# Nanobody design against a Paenibacillus tetratricopeptide repeat protein

The site on this Paenibacillus tetratricopeptide repeat protein posed a problem of mixed chemistry. Its largely helical surface combined methionine and phenylalanine, which favor burial, with tyrosines, asparagines and charged side chains, which need polar partners or water. Structures and binding changes alike came from computation, and none was checked experimentally.

Target sequence: MEKALLEQLNLWHRDKEYEKIIAAILEISEQERDYDAVGHLARAMNNLERYEEAVQQLLTIDKQGENDPLWHFRLGYSYYYQSQYEEAVREFEIANKLDPEDKSALMFLD

Starting nanobody sequence: EVQLVESGGGLVQPGGSLRLSCAASGSIGNIIIMAWYRQAPGKGRELVAGIYRGGGTVYADSVKGRFTISRDNAKNTLYLQMNSLRPEDTAVYYCAFSDQYGGTLSSLDYWGQGTLVTVSS

Backbone model:
Amino acid sequence: MEKALLEQLNLWHRDKEYEKIIAAILEISEQERDYDAVGHLARAMNNLERYEEAVQQLLTIDKQGENDPLWHFRLGYSYYYQSQYEEAVREFEIANKLDPEDKSALMFLD
Amino acid sequence: EVQLVESGGGLVQPGGSLRLSCAASGSIGNIIIMAWYRQAPGKGRELVAGIYRGGGTVYADSVKGRFTISRDNAKNTLYLQMNSLRPEDTAVYYCAFSDQYGGTLSSLDYWGQGTLVTVSS
Repeated sequence: MEKALLEQLNLWHRDKEYEKIIAAILEISEQERDYDAVGHLARAMNNLERYEEAVQQLLTIDKQGENDPLWHFRLGYSYYYQSQYEEAVREFEIANKLDPEDKSALMFLD
Repeated sequence: EVQLVESGGGLVQPGGSLRLSCAASGSIGNIIIMAWYRQAPGKGRELVAGIYRGGGTVYADSVKGRFTISRDNAKNTLYLQMNSLRPEDTAVYYCAFSDQYGGTLSSLDYWGQGTLVTVSS
């Protein structure tokens, strides 16, 4: 991902311009969307409550993400808000195991 | 513009108690997550406690059983009840929150200026 695009995506996230994030990433051909681009896309979709689409996007990078606690956390978040609690718990538990010092996933396991 | 104002810090004896408050001013959206962090002199900032919109909470191991995080949904106010205080709890305490999904606790969007808690005999 180009540095200029990354900076713009972060500014749009700060300003809650989630549709602009999605539009910009969807203009990139699917083969050229890297791991970070798909992550930004899914985060923007989750903020728009487009949880099923966020899951679909996250699963396209599952091999790259399977050892990344952030990927599992985002997937668990999407499942949680779709009331898919068994799937959410599984993902949050993996996120916590991969990075036990980051306690974010534990807030959802109670 | 959103501002977070912490209050309730001060000097207290070991074994004492303090209650920290964090009030949000300005126009804020739907709060997703709120947390307390602290930073002791010469150390990095560390999570103390977090509370999620659905009511789930998390605590650092060093404060479990002694500290309680809570929020007043009507006032957009975050609290930290600190009991059985120890000299190791001496730090500047910061509240932080986010009104959007950003990922983990390490990516909170709004931060307060901090309130000093000193635990000393």

Residues are numbered sequentially along each chain, without an antibody numbering scheme. All substitutions were in the nanobody, and each round was built on and compared with the template, the best design up to that point.

Round 1. Changing Tyr52 to Arg in CDR2 increased predicted affinity. Tyrosine had hydrogen-bonded to the target's Tyr81 and lain against its Met107 and Phe108. Arginine gave up Tyr81 but kept the hydrophobic contacts and bonded to the target's Tyr80 and Met107 backbone, probably because its long stem ends in hydrogen-bond donors. This became the template.

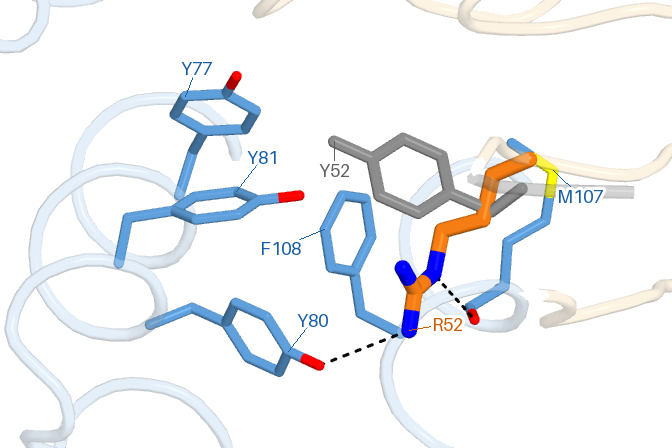
Tyr52 to Arg, with the old side chain in gray, the new one in orange and target residues including Tyr80, Tyr81, Met107 and Phe108 in blue. Here and below, any dashes link polar atoms that lie close in one sampled model; the description keeps to bonds found in a majority of the models.

Round 2. Ile33 to Ser in CDR1, with Gly50 to Asp in CDR2, sharply reduced predicted binding. Ile33 had rested against the target's Met107, which Gly50 just grazed. The variant could not be placed reliably on the target. Lost hydrophobic cover or a charge beside the methionine could have been responsible.

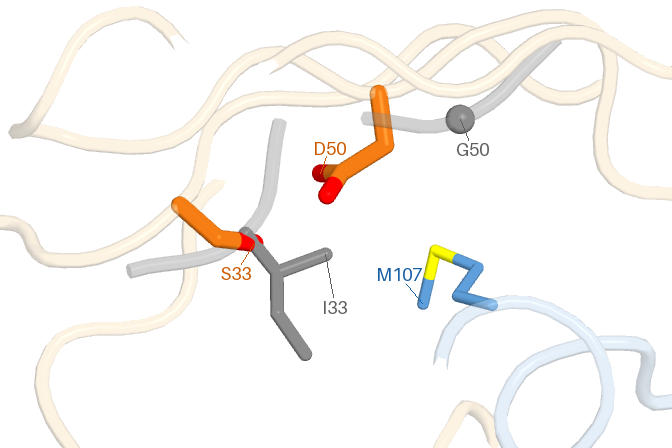
Ile33 to Ser and Gly50 to Asp, with target Met107.

Round 3. Gly102 to Met and Leu105 to Trp, both in CDR3, were expected to hurt badly. Gly102 had skimmed the target's Phe73 and Tyr77, while Leu105 met its Lys103, Ser104 and Met107. No dependable binding arrangement emerged, perhaps because one or both larger side chains lacked room.

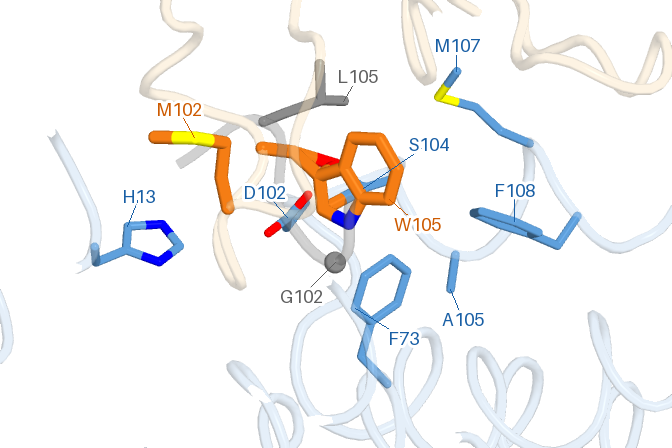
Gly102 to Met and Leu105 to Trp, with target residues including Phe73, Ser104 and Met107.

Round 4. With Arg52 to Phe and Leu105 to Phe, predicted affinity decreased. Phe105 reproduced the leucine's contacts. Phe52 still covered the target's Met107 and Phe108 but could not make arginine's hydrogen bonds, which made it the likelier cause.

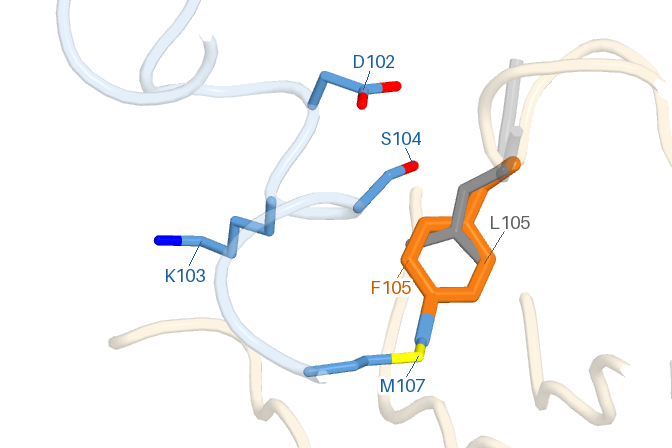
Leu105 to Phe, with target Asp102, Lys103, Ser104 and Met107.

Round 5. Gly50 to His alone greatly reduced predicted binding. Glycine had only brushed the target's Met107, and with histidine the complex could not be modelled with confidence. Together with round 2, this suggested little space for a side chain here.

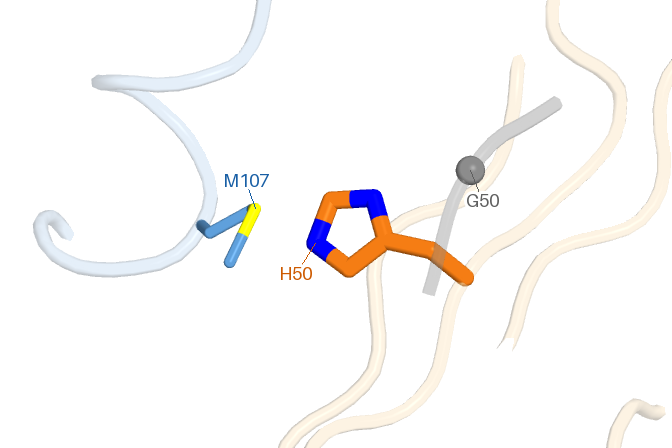
Gly50 to His, with target Met107.

Round 6. Tyr101 to Ala in CDR3, combined with Leu105 to Phe, improved predicted binding. Alanine kept the backbone hydrogen bond to the target's Asn47 and the contact with its Tyr77, so the ring appeared dispensable. Phe105 had the same partners as leucine, including a backbone bond to the target's Ser104. The contacts did not explain the gain or assign it to either substitution, and both entered the template.

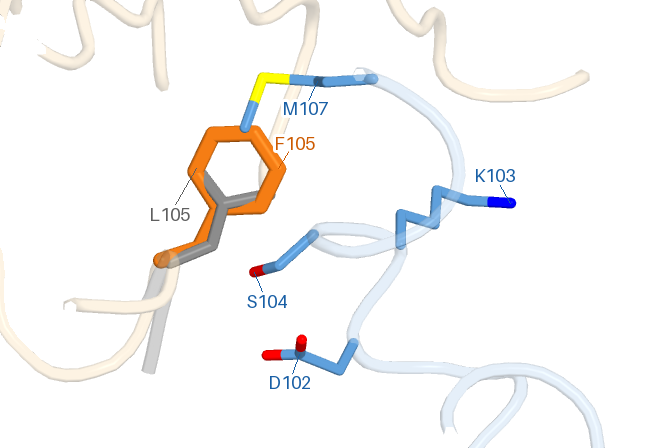
Leu105 to Phe beside target Lys103, Ser104 and Met107.

Round 7. After Ile32 to Gln in CDR1, predicted binding was essentially unchanged. Both side chains made only marginal contact with the target's Tyr77, although the nanobody's Gln100 gained a bond to the backbone of target His13. The template kept isoleucine.

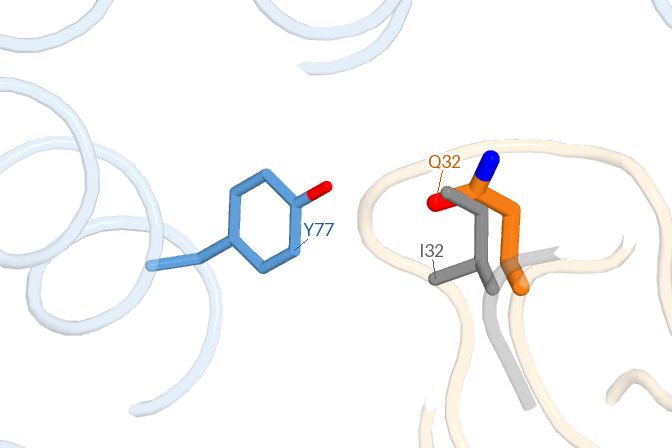
Ile32 to Gln, with target Tyr77.

Round 8. Arg52 to Ser with Phe105 to Tyr caused a large decrease in predicted affinity. Serine still touched the target's Met107 but lost arginine's hydrogen bonds and the contact with target Phe108, presumably being too short. Tyr105 retained phenylalanine's contacts without finding a partner for its hydroxyl.

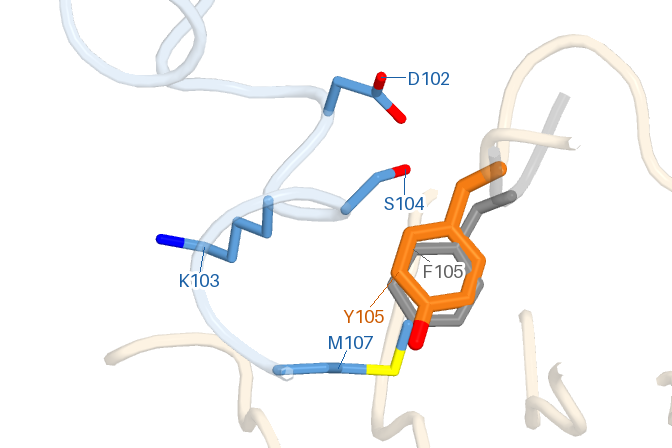
Phe105 to Tyr, with target Asp102, Lys103, Ser104 and Met107.

Round 9. Gln100 to Glu and Gly103 to Pro, both in CDR3, were expected to hurt. Glutamate formed a salt bridge with the target's Arg43 but lost glutamine's hydrogen bond to target Tyr18 and its contact with target Lys16. Proline, like glycine, stayed at the fringe of the interface. Either the exchange of partners or a stiffer loop may have been costly.

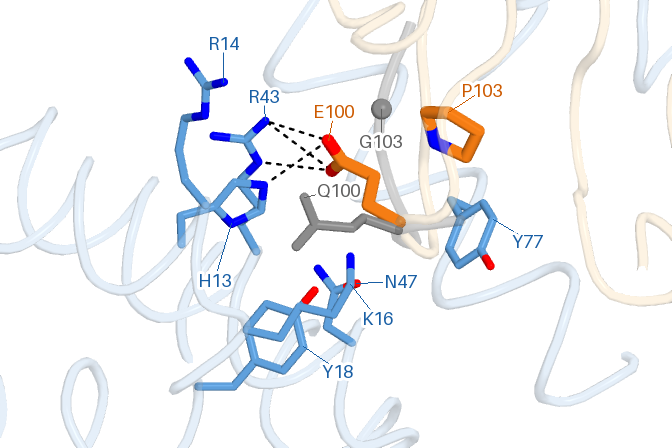
Gln100 to Glu and Gly103 to Pro, with target residues including His13, Lys16, Tyr18 and Arg43.

Round 10. For Gly56 to Met in CDR2 with Asp99 to Asn in CDR3, predicted binding was much reduced. Methionine settled against the target's Met107 and Phe108, while the nanobody's Arg52 lost its hydrogen bonds and Ile33 its contact, suggesting competition for that patch. Neutral Asn99 also traded the salt bridge with target Lys16 for a backbone hydrogen bond.

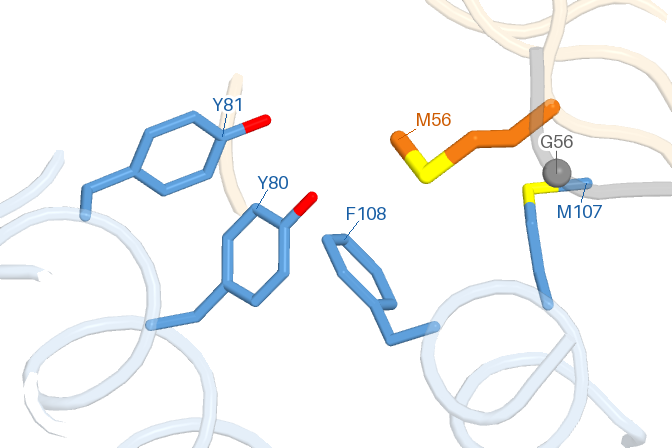
Gly56 to Met, with target Tyr80, Tyr81, Met107 and Phe108.

Round 11. Gly103 to Ser with Phe105 to Tyr lowered predicted affinity. Serine, like glycine, hardly reached the target's Phe73, and tyrosine kept phenylalanine's partners. The contacts gave no clear reason, though an unpaired hydroxyl near target Met107 would also fit round 8.

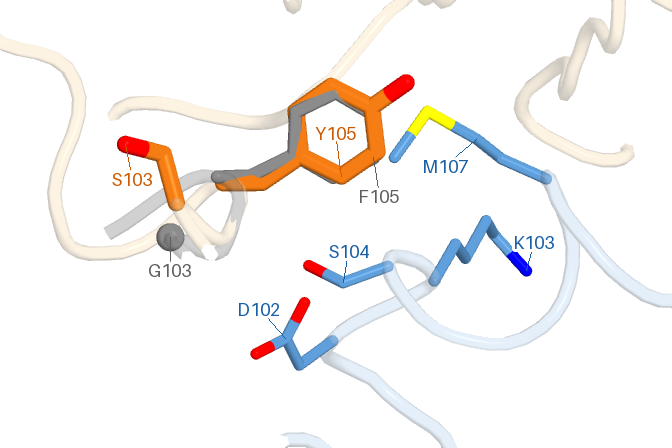
Gly103 to Ser and Phe105 to Tyr, with target Asp102, Lys103, Ser104 and Met107.

Round 12. Ile32 to Gln with Gly103 to Ser raised predicted affinity. Gln32 now hydrogen-bonded to the target's Tyr77, which isoleucine had only grazed, and the nanobody's Ala101 gained contact with target Asn46. Ser103 remained peripheral. Since Gln32 alone had been neutral, serine may have helped indirectly by shaping CDR3. Both were carried into the template.

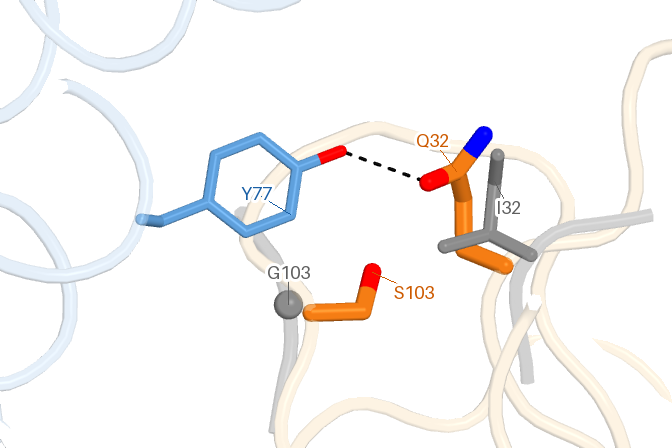
Ile32 to Gln and Gly103 to Ser, with target Tyr77.

Round 13. With Ile33 to Val and Ala101 to Thr, predicted binding was reduced. Valine still met the target's Met107. Threonine added hydrogen bonds to the target's Asn47 but lost contact with its Asn46, and the nanobody's Gln32 let go of target Tyr77. The new bonds evidently did not compensate.

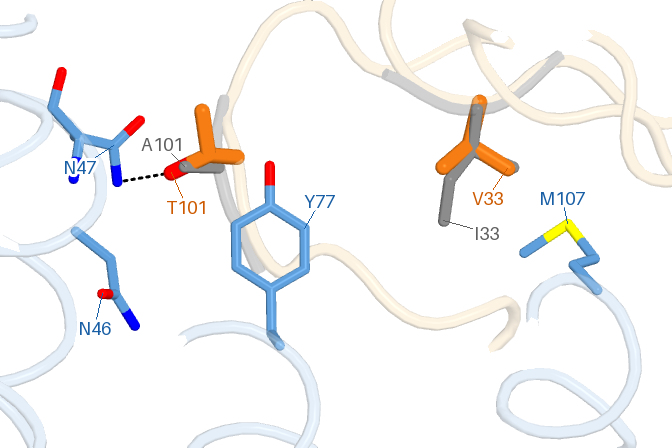
Ile33 to Val and Ala101 to Thr, with target Asn46, Asn47, Tyr77 and Met107.

Round 14. Gln32 to Ile together with Arg52 to Phe decreased predicted affinity steeply. Ile32 lost the bond to the target's Tyr77 and held no stable contact. Phe52 kept only the hydrophobic contacts with target Met107 and Phe108. Stripping polar links from both CDR1 and CDR2 probably explained the size of the drop.

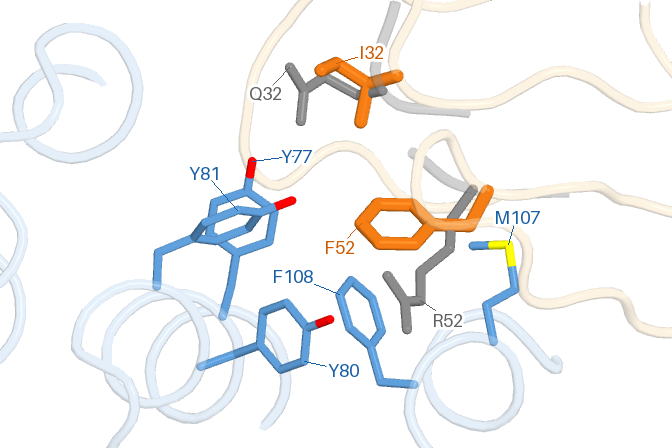
Gln32 to Ile and Arg52 to Phe, with target Tyr77, Tyr80, Tyr81, Met107 and Phe108.

Round 15. Gly56 to Lys, with Thr104 to Arg in CDR3, left predicted binding about the same. Lysine made fuller contact with the target's Met107, and arginine added target Leu70 to threonine's partners, Phe73 and Ser104. These gains may have been offset as the nanobody's Gln32 lost target Tyr77 and its Val58 lost target Lys103. Neither substitution was kept.

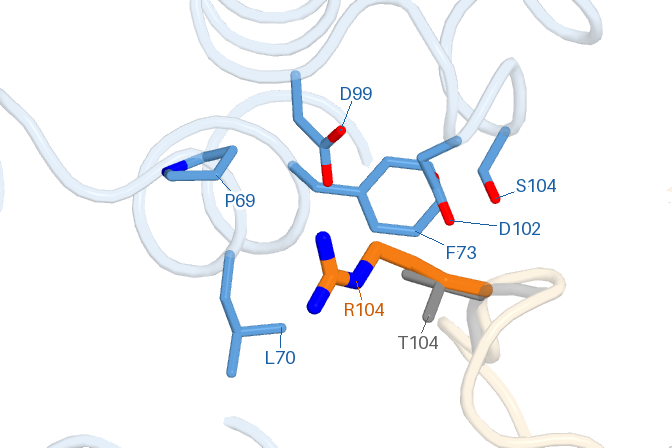
Thr104 to Arg, with target residues including Leu70, Phe73 and Ser104.

Round 16. Gly56 to Leu, with Tyr110 to Arg in CDR3, was expected to hurt. Leucine reached the target's Phe108, but the nanobody's Arg52 lost its bond to target Tyr80, and Gln32 and Ile33 also lost their partners. As with Met56, a hydrophobic newcomer may have displaced its neighbors. Arg110 did not retain tyrosine's faint contact with the like-charged target Lys16.

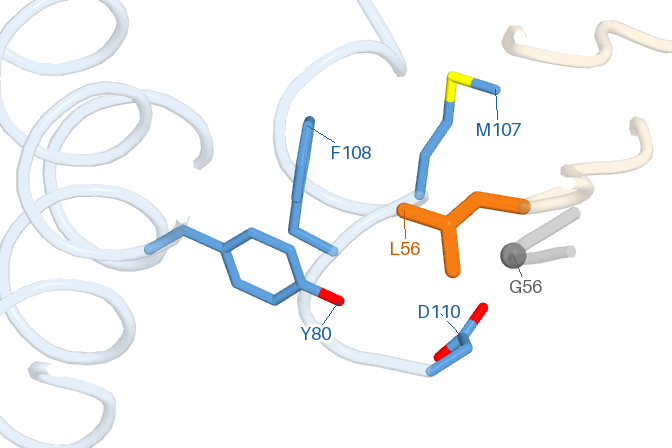
Gly56 to Leu, with target Tyr80, Met107, Phe108 and Asp110.

Round 17. Gly56 to Asn and Thr104 to Ser reduced predicted binding. Asparagine lay against the target's Met107. The new serine kept target Phe73 but lost target Ser104, plausibly for want of threonine's methyl group. The nanobody's Gln32 also lost its bond to target Tyr77, and Ala101 its contact with target Asn46.

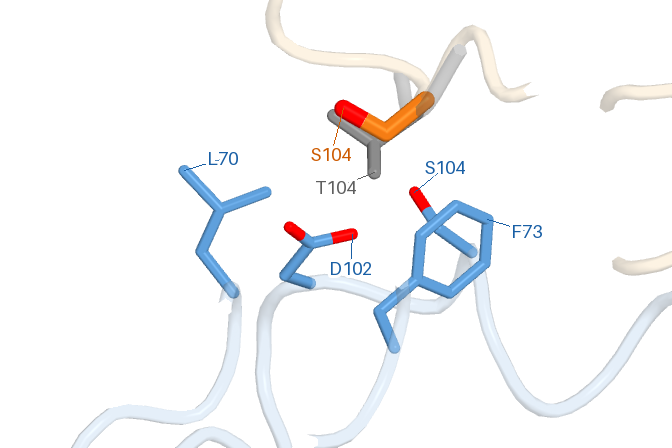
Thr104 to Ser, with target Leu70, Phe73, Asp102 and Ser104.

Round 18. Following Ile51 to Leu in CDR2 and Ala101 to Val, predicted affinity fell. Residue 51 stayed marginal to the target's Met107, and valine preserved alanine's contacts, but the nanobody's Gln32 again lost target Tyr77. Branching at position 101, as with threonine, might have disturbed that bond, though neither substitution was tried alone.

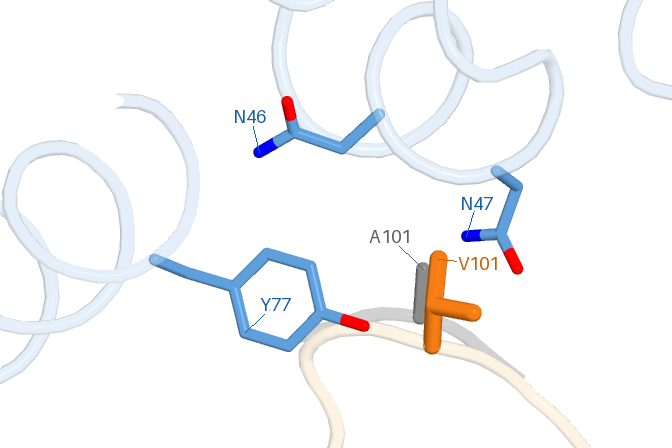
Ala101 to Val, with target Asn46, Asn47 and Tyr77.

Round 19. Arg52 to Phe on its own decreased predicted affinity. The ring contacted the target's Tyr80, Met107 and Phe108 without arginine's hydrogen bonds, suggesting that packing could not replace them. The milder loss than in round 14 also implied a contribution from the nanobody's Gln32.

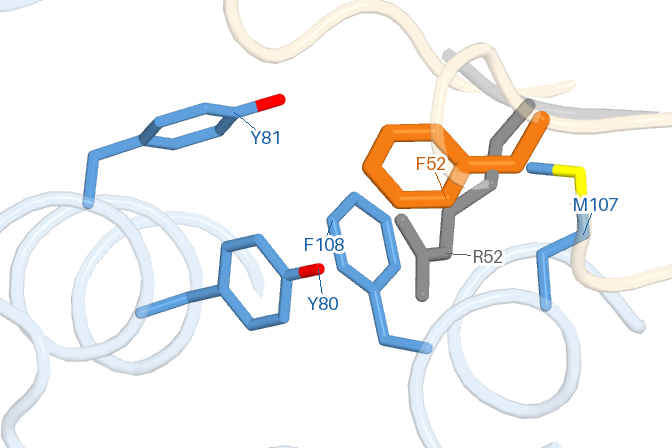
Arg52 to Phe, with target Tyr80, Tyr81, Met107 and Phe108.

The best design overall was the template from round 12, carrying Ile32 to Gln, Tyr52 to Arg, Tyr101 to Ala, Gly103 to Ser and Leu105 to Phe. Its interface was modelled with confidence, and its predicted binding was far better than that of the starting nanobody.

Final nanobody sequence: EVQLVESGGGLVQPGGSLRLSCAASGSIGNIQIMAWYRQAPGKGRELVAGIRRGGGTVYADSVKGRFTISRDNAKNTLYLQMNSLRPEDTAVYYCAFSDQAGSTFSSLDYWGQGTLVTVSS

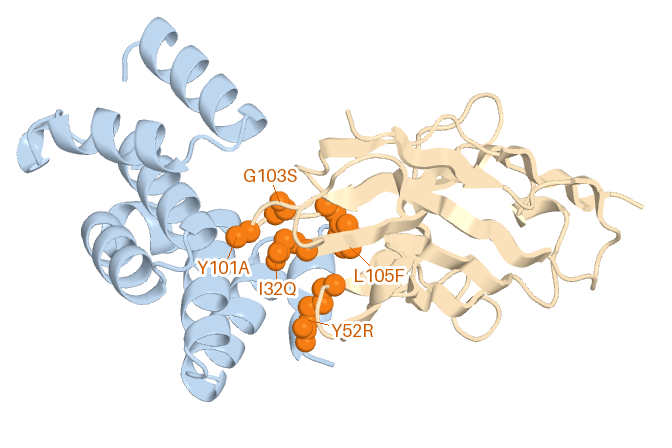
The whole final complex, with the target in pale blue, the nanobody in pale orange and side chains that differ from the start as orange spheres.

The predictions favored hydrophobic cover for the target's Met107, supplied by the nanobody's Ile33, Val58 and Phe105, with polar bonds around it. The clearest preference was for arginine at nanobody position 52, long enough to lie against target Met107 and Phe108 while bonding to target Tyr80 and the Met107 backbone.

Elsewhere, the favored nanobody had an amide at 32 for target Tyr77, accompanied by Ser103, an acid at 99 for target Lys16, and glutamine at 100 for target His13 and Tyr18. Alanine sufficed at 101, where the backbone bonded to target Asn47, and Thr104 covered target Phe73 and Ser104.

The predictions argued against replacing the nanobody's Gly50 with histidine or putting phenylalanine or serine at 52. Evidence from paired substitutions, and therefore less certain, also disfavored aspartate at 50, large hydrophobic side chains at 56, threonine or valine at 101, and tyrosine or tryptophan at 105. Added contacts generally brought no predicted benefit when existing hydrogen bonds were lost with them.